Editing a nanobody against a DUF1232 domain-containing protein

The starting design was a 114-residue nanobody modelled against a DUF1232 domain-containing protein from Flexivirga. The structures and binding effects described here were all predicted by models, and experiments might show something different.

Target sequence: MGDAIEGIGLARLLASASFRRSREVAAQLAGDAAGLRQLLADVERKVFAVGSLTSSPRGVHVDIAGAMVEAHLEELTEPGLTAERRAVLTSDPRPRVVIAALHYLVTERDVVPDWLPTGHLDDLLVLQWASDVARGDLPLV

Starting nanobody: QVQLQESGGGLVQAGGSLRLSCAASGSDFSRDPMGWYRQAPGKQREFVAISDGGPLYYAGSVKGRFTISRDNAKNTVYLQMNSLEPEDTAVYYCNVLRNNVLYWGQGTQVTVSA

Predicted structure:
């Protein structure tokens, strides 16, 4: 029920130039430990600046996504990481979707005009979709 | 309507342990994220740990010291807190995210003395 309505809006978001850029950045960041640390710092800064995020459903999804990226980062920096394992980690599309969603969150300021009361729904939809994909509840597109 | 009740808080010396519990009213939260947040005086409420229907997520500051677990039969989530530090002093809140509505408990005080 909600999937059909959100699916129409979500499909436009996923095809948007802004989210396509975020997917491109995520592909570059997937193996970049320093870049991922910077992304997480940017997310923390965004959450602090938008105080309502810390006690809202959107904030829970941000926290989950951040924790997923931290887990990915920990695997990338694990002592004894083999080149084969690193290649598997960096090619995994599930962390990439989450990284893209977080990058979209931190750059969304220019995508949605500040006068729209629904402007923050876009990144909530993207974050929820990314979490569902990462859990294996939804297929990759 | 969901009601959450935390328990297990208290005063403990640094290096000690506490186990928090949070029981949720209602039925079958197995697919709903449930977790723990905390708020120290003068700070914003911050993420501690979330159980997301299977996967477990932790804040970096507590990873390795805190363990979240869930008993779906009892609609209860637990937080085992080991190696406590004075910086862990806060009111700890349980929450559940169901149908895009976030429900909070009233909190339980944890105080870690030096």
């Amino acid at each position: 029920m909600g999937d059909a309505i959100e699916g129409i809006g979500l499909a436009r978001l996923l095809a948007s130039a802004s989210f396509r850029r975020s997917r491109e950045v995520a592909a570059q960041l997937a193996g970049d430990a320093a870049g991922l640390r910077q992304l997480l710092a940017d997310v923390e800064r965004k959450v602090f600046a938008v105080g309502s995020l810390t006690s809202s459903p959107r904030g829970v999804h941000v926290d989950i996504a951040g924790a997923m990226v931290e887990a990915h980062l920990e695997e990338l920096t694990e002592p004894g990481l083999t080149a084969e394992r690193r290649a598997v980690l960096t090619s995994d599309p599930r962390p990439r979707v989450v990284i893209a969603a977080l990058h979209y969150l931190v750059t969304e300021r220019d995508v949605v005009p500040d006068w729209l009361p629904t402007g923050h729904l876009d990144d909530l939809l993207v974050l929820q979709w990314a979490s569902d994909v990462a859990r294996g509840d939804l297929p990759l597109v | 309507q969901v009601q959450l009740q935390e328990s297990g808080g208290g005063l403990v010396q640094a290096g000690g342990s506490l186990r928090l519990s949070c029981a949720a009213s209602g039925s079958d939260f197995s697919r709903d994220p449930m977790g723990w947040y905390r708020q120290a005086p003068g700070k914003q409420r911050e993420f501690v740990a979330i159980s997301d229907g299977g996967p477990l997520y932790y804040a970096g500051s507590v990873k390795g010291r805190f363990t979240i677990s869930r008993d779906n039969a009892k609609n209860t989530v637990y937080l085992q807190m080991n190696s406590l530090e004075p910086e862990d002093t806060a009111v700890y809140y349980c929450n559940v995210l169901r149908n895009n509505v976030l429900y909070w408990g009233q909190g339980t005080q944890v105080t870690v003395s030096a």

Residues are numbered sequentially along each chain, with no antibody numbering scheme. The nanobody lay along the target helix running from P57 to A71. Its CDR3 residues L97 and L102 covered the target's P57 and V60, while I50 and Y57 of CDR2 met the target's I64. From the framework, Y37 hydrogen-bonded to the target's D63, and F47 rested on D63 and A67. Salt bridges joined the nanobody's D52 and K63 to the target's R135 and E74, respectively. Every edit below was made in the nanobody, on the running best.

1. The first mutant carried L102E, replacing a CDR3 leucine that lay against the target's S56, P57 and V60. Predicted affinity fell sharply, and the starting design was kept. The mutant could not be placed on the target with confidence. Burying a carboxylate against proline and valine, with no positive partner, was probably costly.

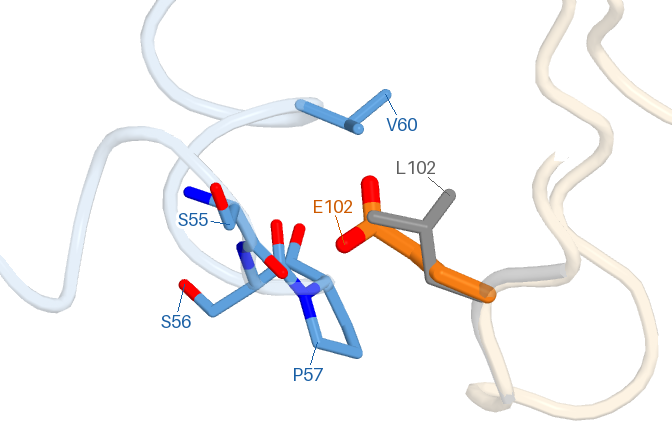
L102E overlaid on the earlier pose near the target's S56, P57 and V60, with the old side chain gray, the new one orange and target residues blue, as in all close-ups. In every panel, a dashed line is a polar contact in that particular model; the discussion ignores those that don't recur across predictions.

2. P55Q changed a CDR2 proline that had no consistent contact with the target. The edit was computed to be favorable, and this mutant became the running best. Glutamine made no lasting contact either, so the interface offered no explanation for the gain.

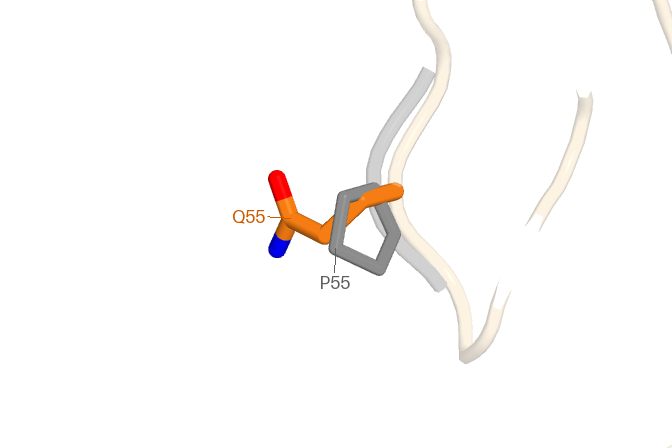
P55Q, with no target residue near enough to be drawn.

3. I50A trimmed a CDR2 isoleucine that rested on the target's I64. Predicted affinity was essentially unchanged, and I50 was retained. Alanine still reached I64, which suggested that the full bulk of isoleucine was dispensable in this pose.

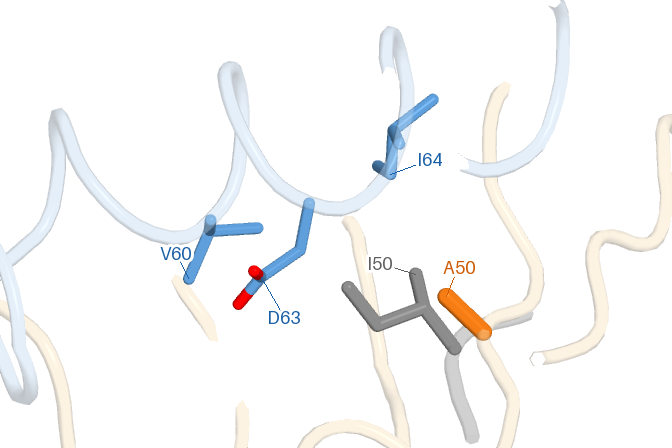
I50A beside the target's V60, D63 and I64.

4. Y58L and L97Q were made together. Y58 in CDR2 only grazed the target's A67, whereas L97 covered P57 and V60. The pair was expected to reduce affinity greatly and was dropped. L58 still skimmed A67, but Q97 held only V60, and the nanobody's L102 came away from S56 and P57. A polar amide may have suited this nonpolar patch poorly, though neither edit was tested alone.

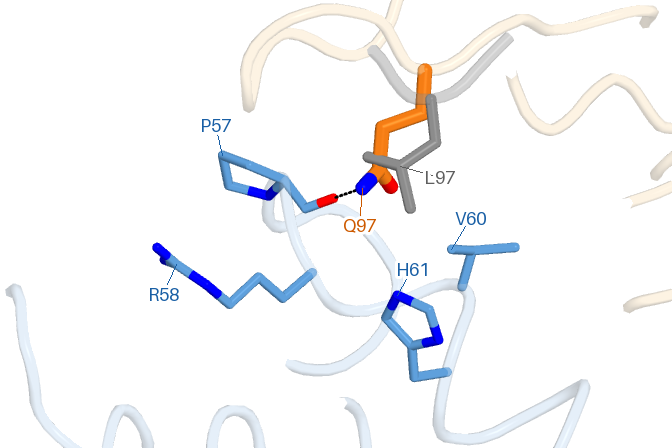
L97Q with the target's P57, R58, V60 and H61.

5. Y57I replaced a tyrosine that spanned the target's I64, A67 and M68. Predicted affinity fell, so tyrosine stayed. Isoleucine touched only I64. The shorter, branched side chain apparently could not reach as far across the helix.

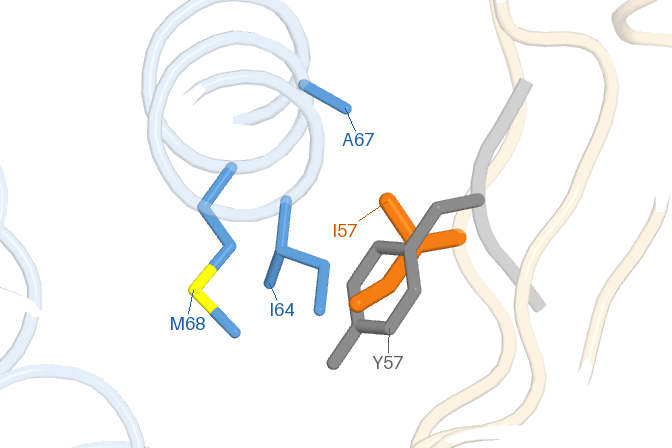
Y57I next to the target's I64, A67 and M68.

6. The next mutant combined D52I and L102I. D52 touched the target's I64 and paired with R135, and L102 lay on S56, P57 and V60. The combination was computed to be unfavorable and was set aside. The pose shifted, leaving I52 against R135 without a salt bridge and I102 on V60 alone. The nanobody's Y57 gained A71 but lost I64, its L97 left P57, and its Q44 left F48. Either the lost charge pair or the thinner CDR3 packing could have been responsible.

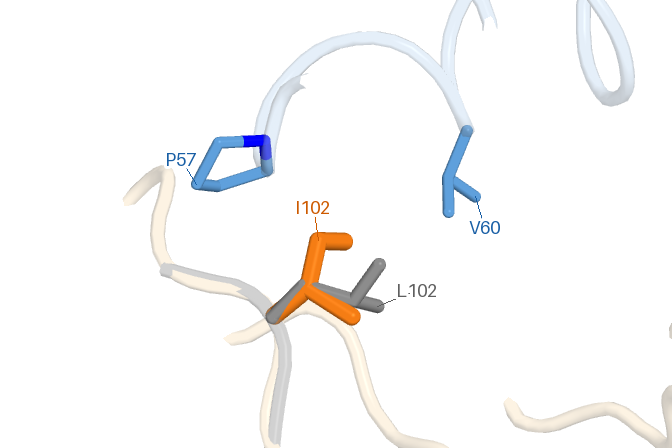
L102I near the target's P57 and V60, with the earlier nanobody overlaid on the new pose.

7. L97I swapped the leucine over the target's P57 and V60 for its isomer. This edit was expected to reduce affinity and was not kept. I97 reached the same residues, but the nanobody's L102 lost S56 and V60, and its I50 moved from I64 to V60. Branching closer to the backbone probably disturbed the neighboring side chains, a reminder that equal size and hydrophobicity do not ensure equal fit.

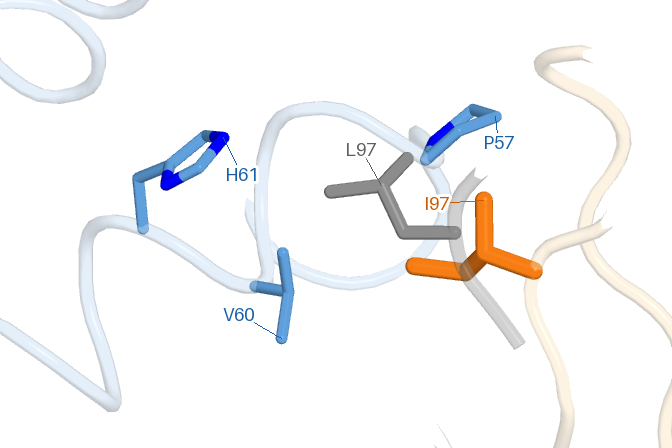
L97I beside the target's P57, V60 and H61.

8. I50L was paired with N95I. I50 sat on the target's I64, while N95 in CDR3 had no regular target contact. Predicted affinity dropped steeply, and the running best stood. No reliable pose emerged, so contacts could not show the cause. Since alanine had been tolerated at position 50, leucine's shape or the replacement of N95 was a likelier culprit than the loss of isoleucine itself.

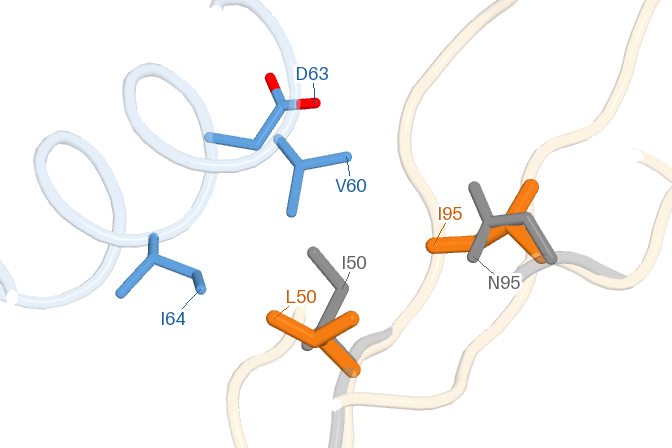
I50L and N95I overlaid on the earlier pose, with the target's V60, D63 and I64.

9. Y57F removed the hydroxyl from the ring lying on the target's I64, A67 and M68, and L102Y enlarged the residue on S56, P57 and V60. Together they were computed to be strongly unfavorable, and both were discarded. The binding mode became uncertain. Tyrosine may have been too bulky at position 102, but its effect could not be separated from that of Y57F.

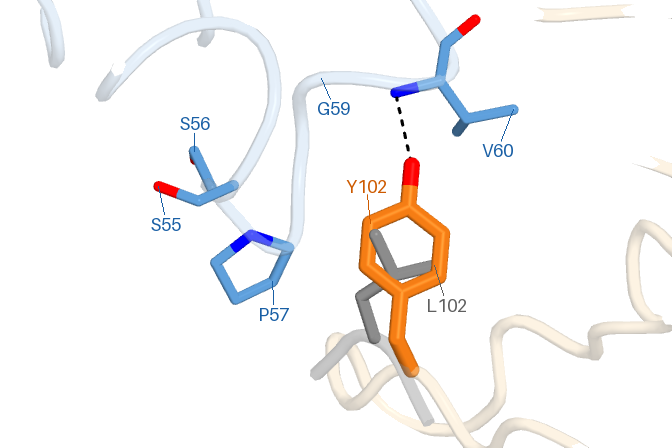
L102Y with the target's S55, S56, P57, G59 and V60.

10. D52V and Y57R came next. D52 touched the target's I64 and formed the salt bridge to R135, and Y57 covered I64, A67 and M68. Predicted affinity rose, making this mutant the running best. In a shifted pose, V52 nestled against I64, A67 and R135, while R57 lay along G66 and A67 and formed a salt bridge with E70. The nanobody's P33 gained I64 and R135, and its I50 gained D63, although its Q44, K63 and L97 lost F48, E74 and P57, respectively. Better nonpolar cover around the target's I64 and the new charge pair may have outweighed those losses, but neither edit could be credited alone.

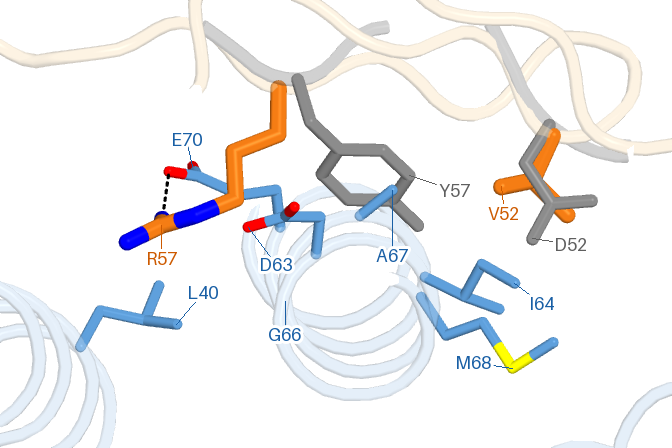
Y57R and D52V among the target's I64, G66, A67 and E70, with the earlier nanobody overlaid on the new pose.

11. V52W put a large ring in place of the valine touching the target's I64, A67 and R135. A large fall in affinity was predicted, and valine stayed. Tryptophan kept I64 and R135 but traded A67 for M68, and the nanobody's Q55 also lost A67. The ring was probably too large to let CDR2 sit snugly on the helix.

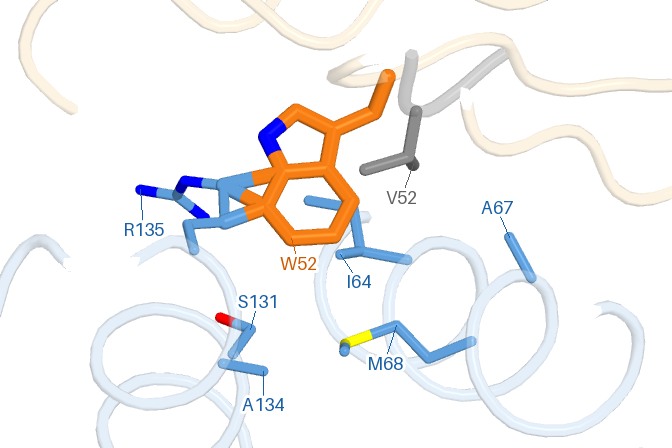
W52 and the valine it replaced, near the target's I64, A67, M68 and R135.

12. P33I altered the CDR1 proline resting on the target's I64 and R135. It was computed to be highly unfavorable and was not carried forward. Isoleucine touched the same residues, the nanobody's R45 gained a backbone hydrogen bond to T54, and its Q55 lost M68. These small changes hardly explained the outcome. Proline's rigid ring may have helped hold the loop in shape.

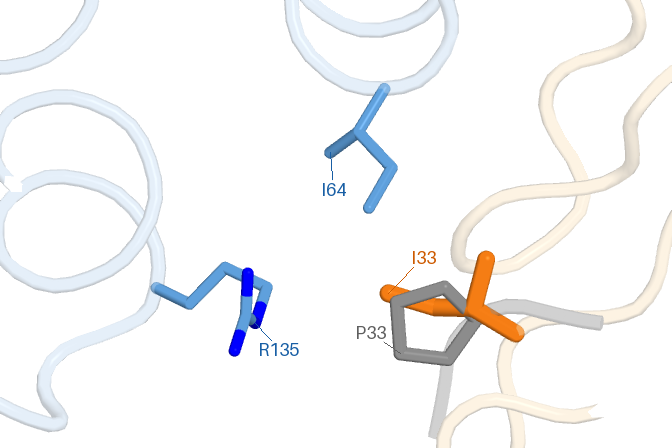
P33I against the target's I64 and R135.

13. Q55P restored the original proline, and V101T accompanied it. By now Q55 touched the target's A67, M68 and A71, while V101 in CDR3 had no stable contact. The pair was expected to enhance affinity and became the running best. P55 lay on A67 and A71, and T101 stayed clear of the target. The nanobody's R31 gained a backbone hydrogen bond to R135 and a salt bridge with D137, while its V52 lost A67 and its R57 lost the salt bridge to E70. The new CDR1 anchor may have helped, though the edits were not separated. Position 55 had moved into the interface since P55Q, so its preference could have changed.

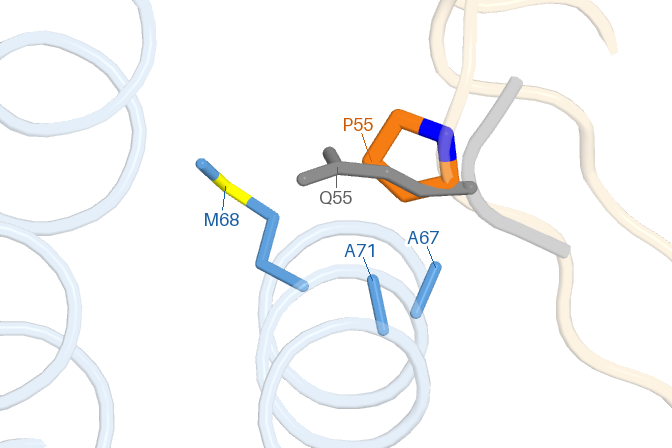
Q55P beside the target's A67, M68 and A71.

14. L56V and R57Y changed adjacent CDR2 residues. L56 brushed the target's A67 and E70, and R57 lay along G66, A67 and E70. The pair was computed to be about neutral, and the running best was retained. V56 remained peripheral, Y57 covered L40, D63, G66 and A67, and the nanobody's Q44 gained G51. Packing by the ring apparently made up for the arginine, suggesting that a positive charge was not essential here.

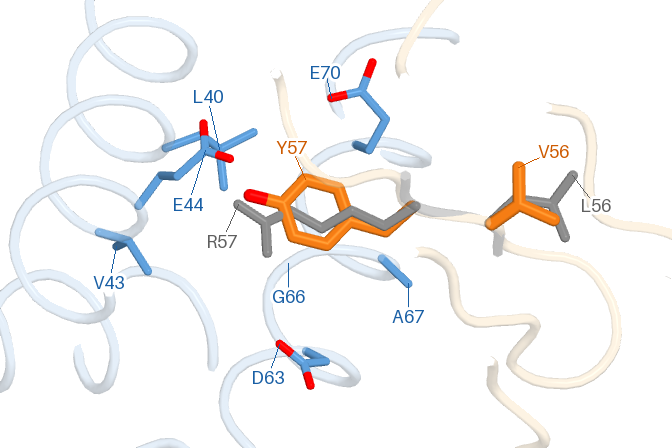
R57Y and L56V with the target's L40, D63, G66, A67 and E70.

15. P55R was combined with R57Y. P55 rested on the target's A67 and A71, and R57 on G66, A67 and E70. Predicted affinity fell markedly, and neither edit was kept. The pose moved, placing R55 near the target's R94 and Y57 on A67 and M68. The nanobody's K63 gained E74 and its L102 gained P57, but its R31 and G60 lost backbone hydrogen bonds to R135 and E44, and its I50 left D63. Because R57Y had been tolerated alongside L56V, repulsion between R55 and the target's R94 was the likelier cause.

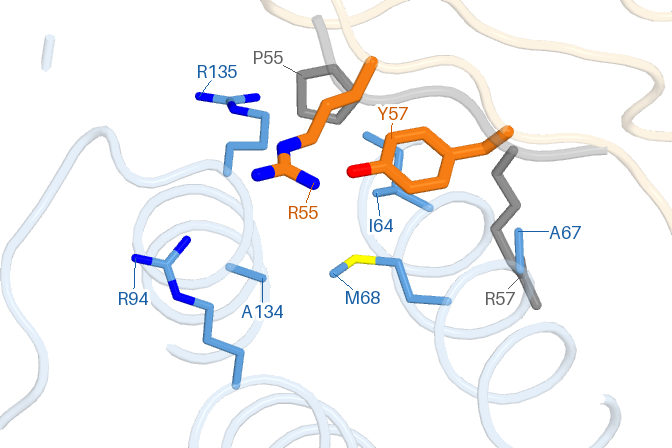
R57Y and P55R near the target's A67, M68 and R94, with the earlier nanobody overlaid on the new pose.

The best design overall was mutant 13, which differed from the start by D52V, Y57R and V101T. Its interface was modelled with confidence, and its predicted affinity was far above the starting design's.

Final nanobody: QVQLQESGGGLVQAGGSLRLSCAASGSDFSRDPMGWYRQAPGKQREFVAISVGGPLRYAGSVKGRFTISRDNAKNTVYLQMNSLEPEDTAVYYCNVLRNNTLYWGQGTQVTVSA

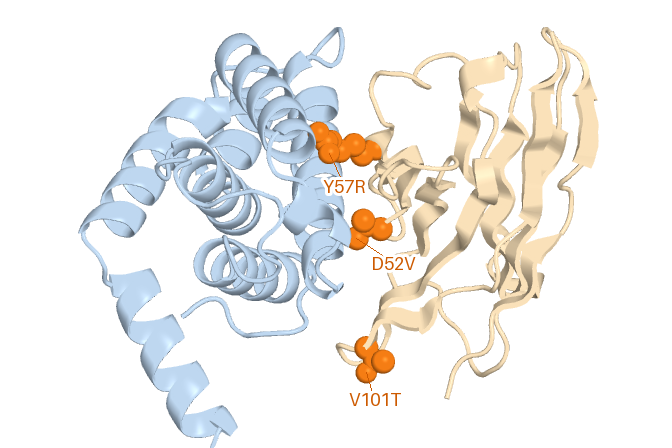
The final complex, with the target pale blue, the nanobody pale orange and the side chains that differ from the start as orange spheres.

For this target, the predictions favored compact nonpolar side chains around the target's I64 and R135, supplied by the nanobody's P33 and V52, with I50 alongside and P55 over A67 and A71. Position 57 did best with a long or broad side chain, arginine or tyrosine, lying across the helix. Leucine was preferred at nanobody positions 97 and 102, near the target's V60. Polar anchors completed the modelled interface: the nanobody's Y37 to D63, R31 to R135 and D137, G60 to E44, and K63 to E70. The predictions argued against charged, polar or β-branched replacements for the CDR3 leucines, tryptophan at 52, isoleucine at 33 or 57, and a positive charge at 55 near the target's R94, although several of these were tested only alongside another edit.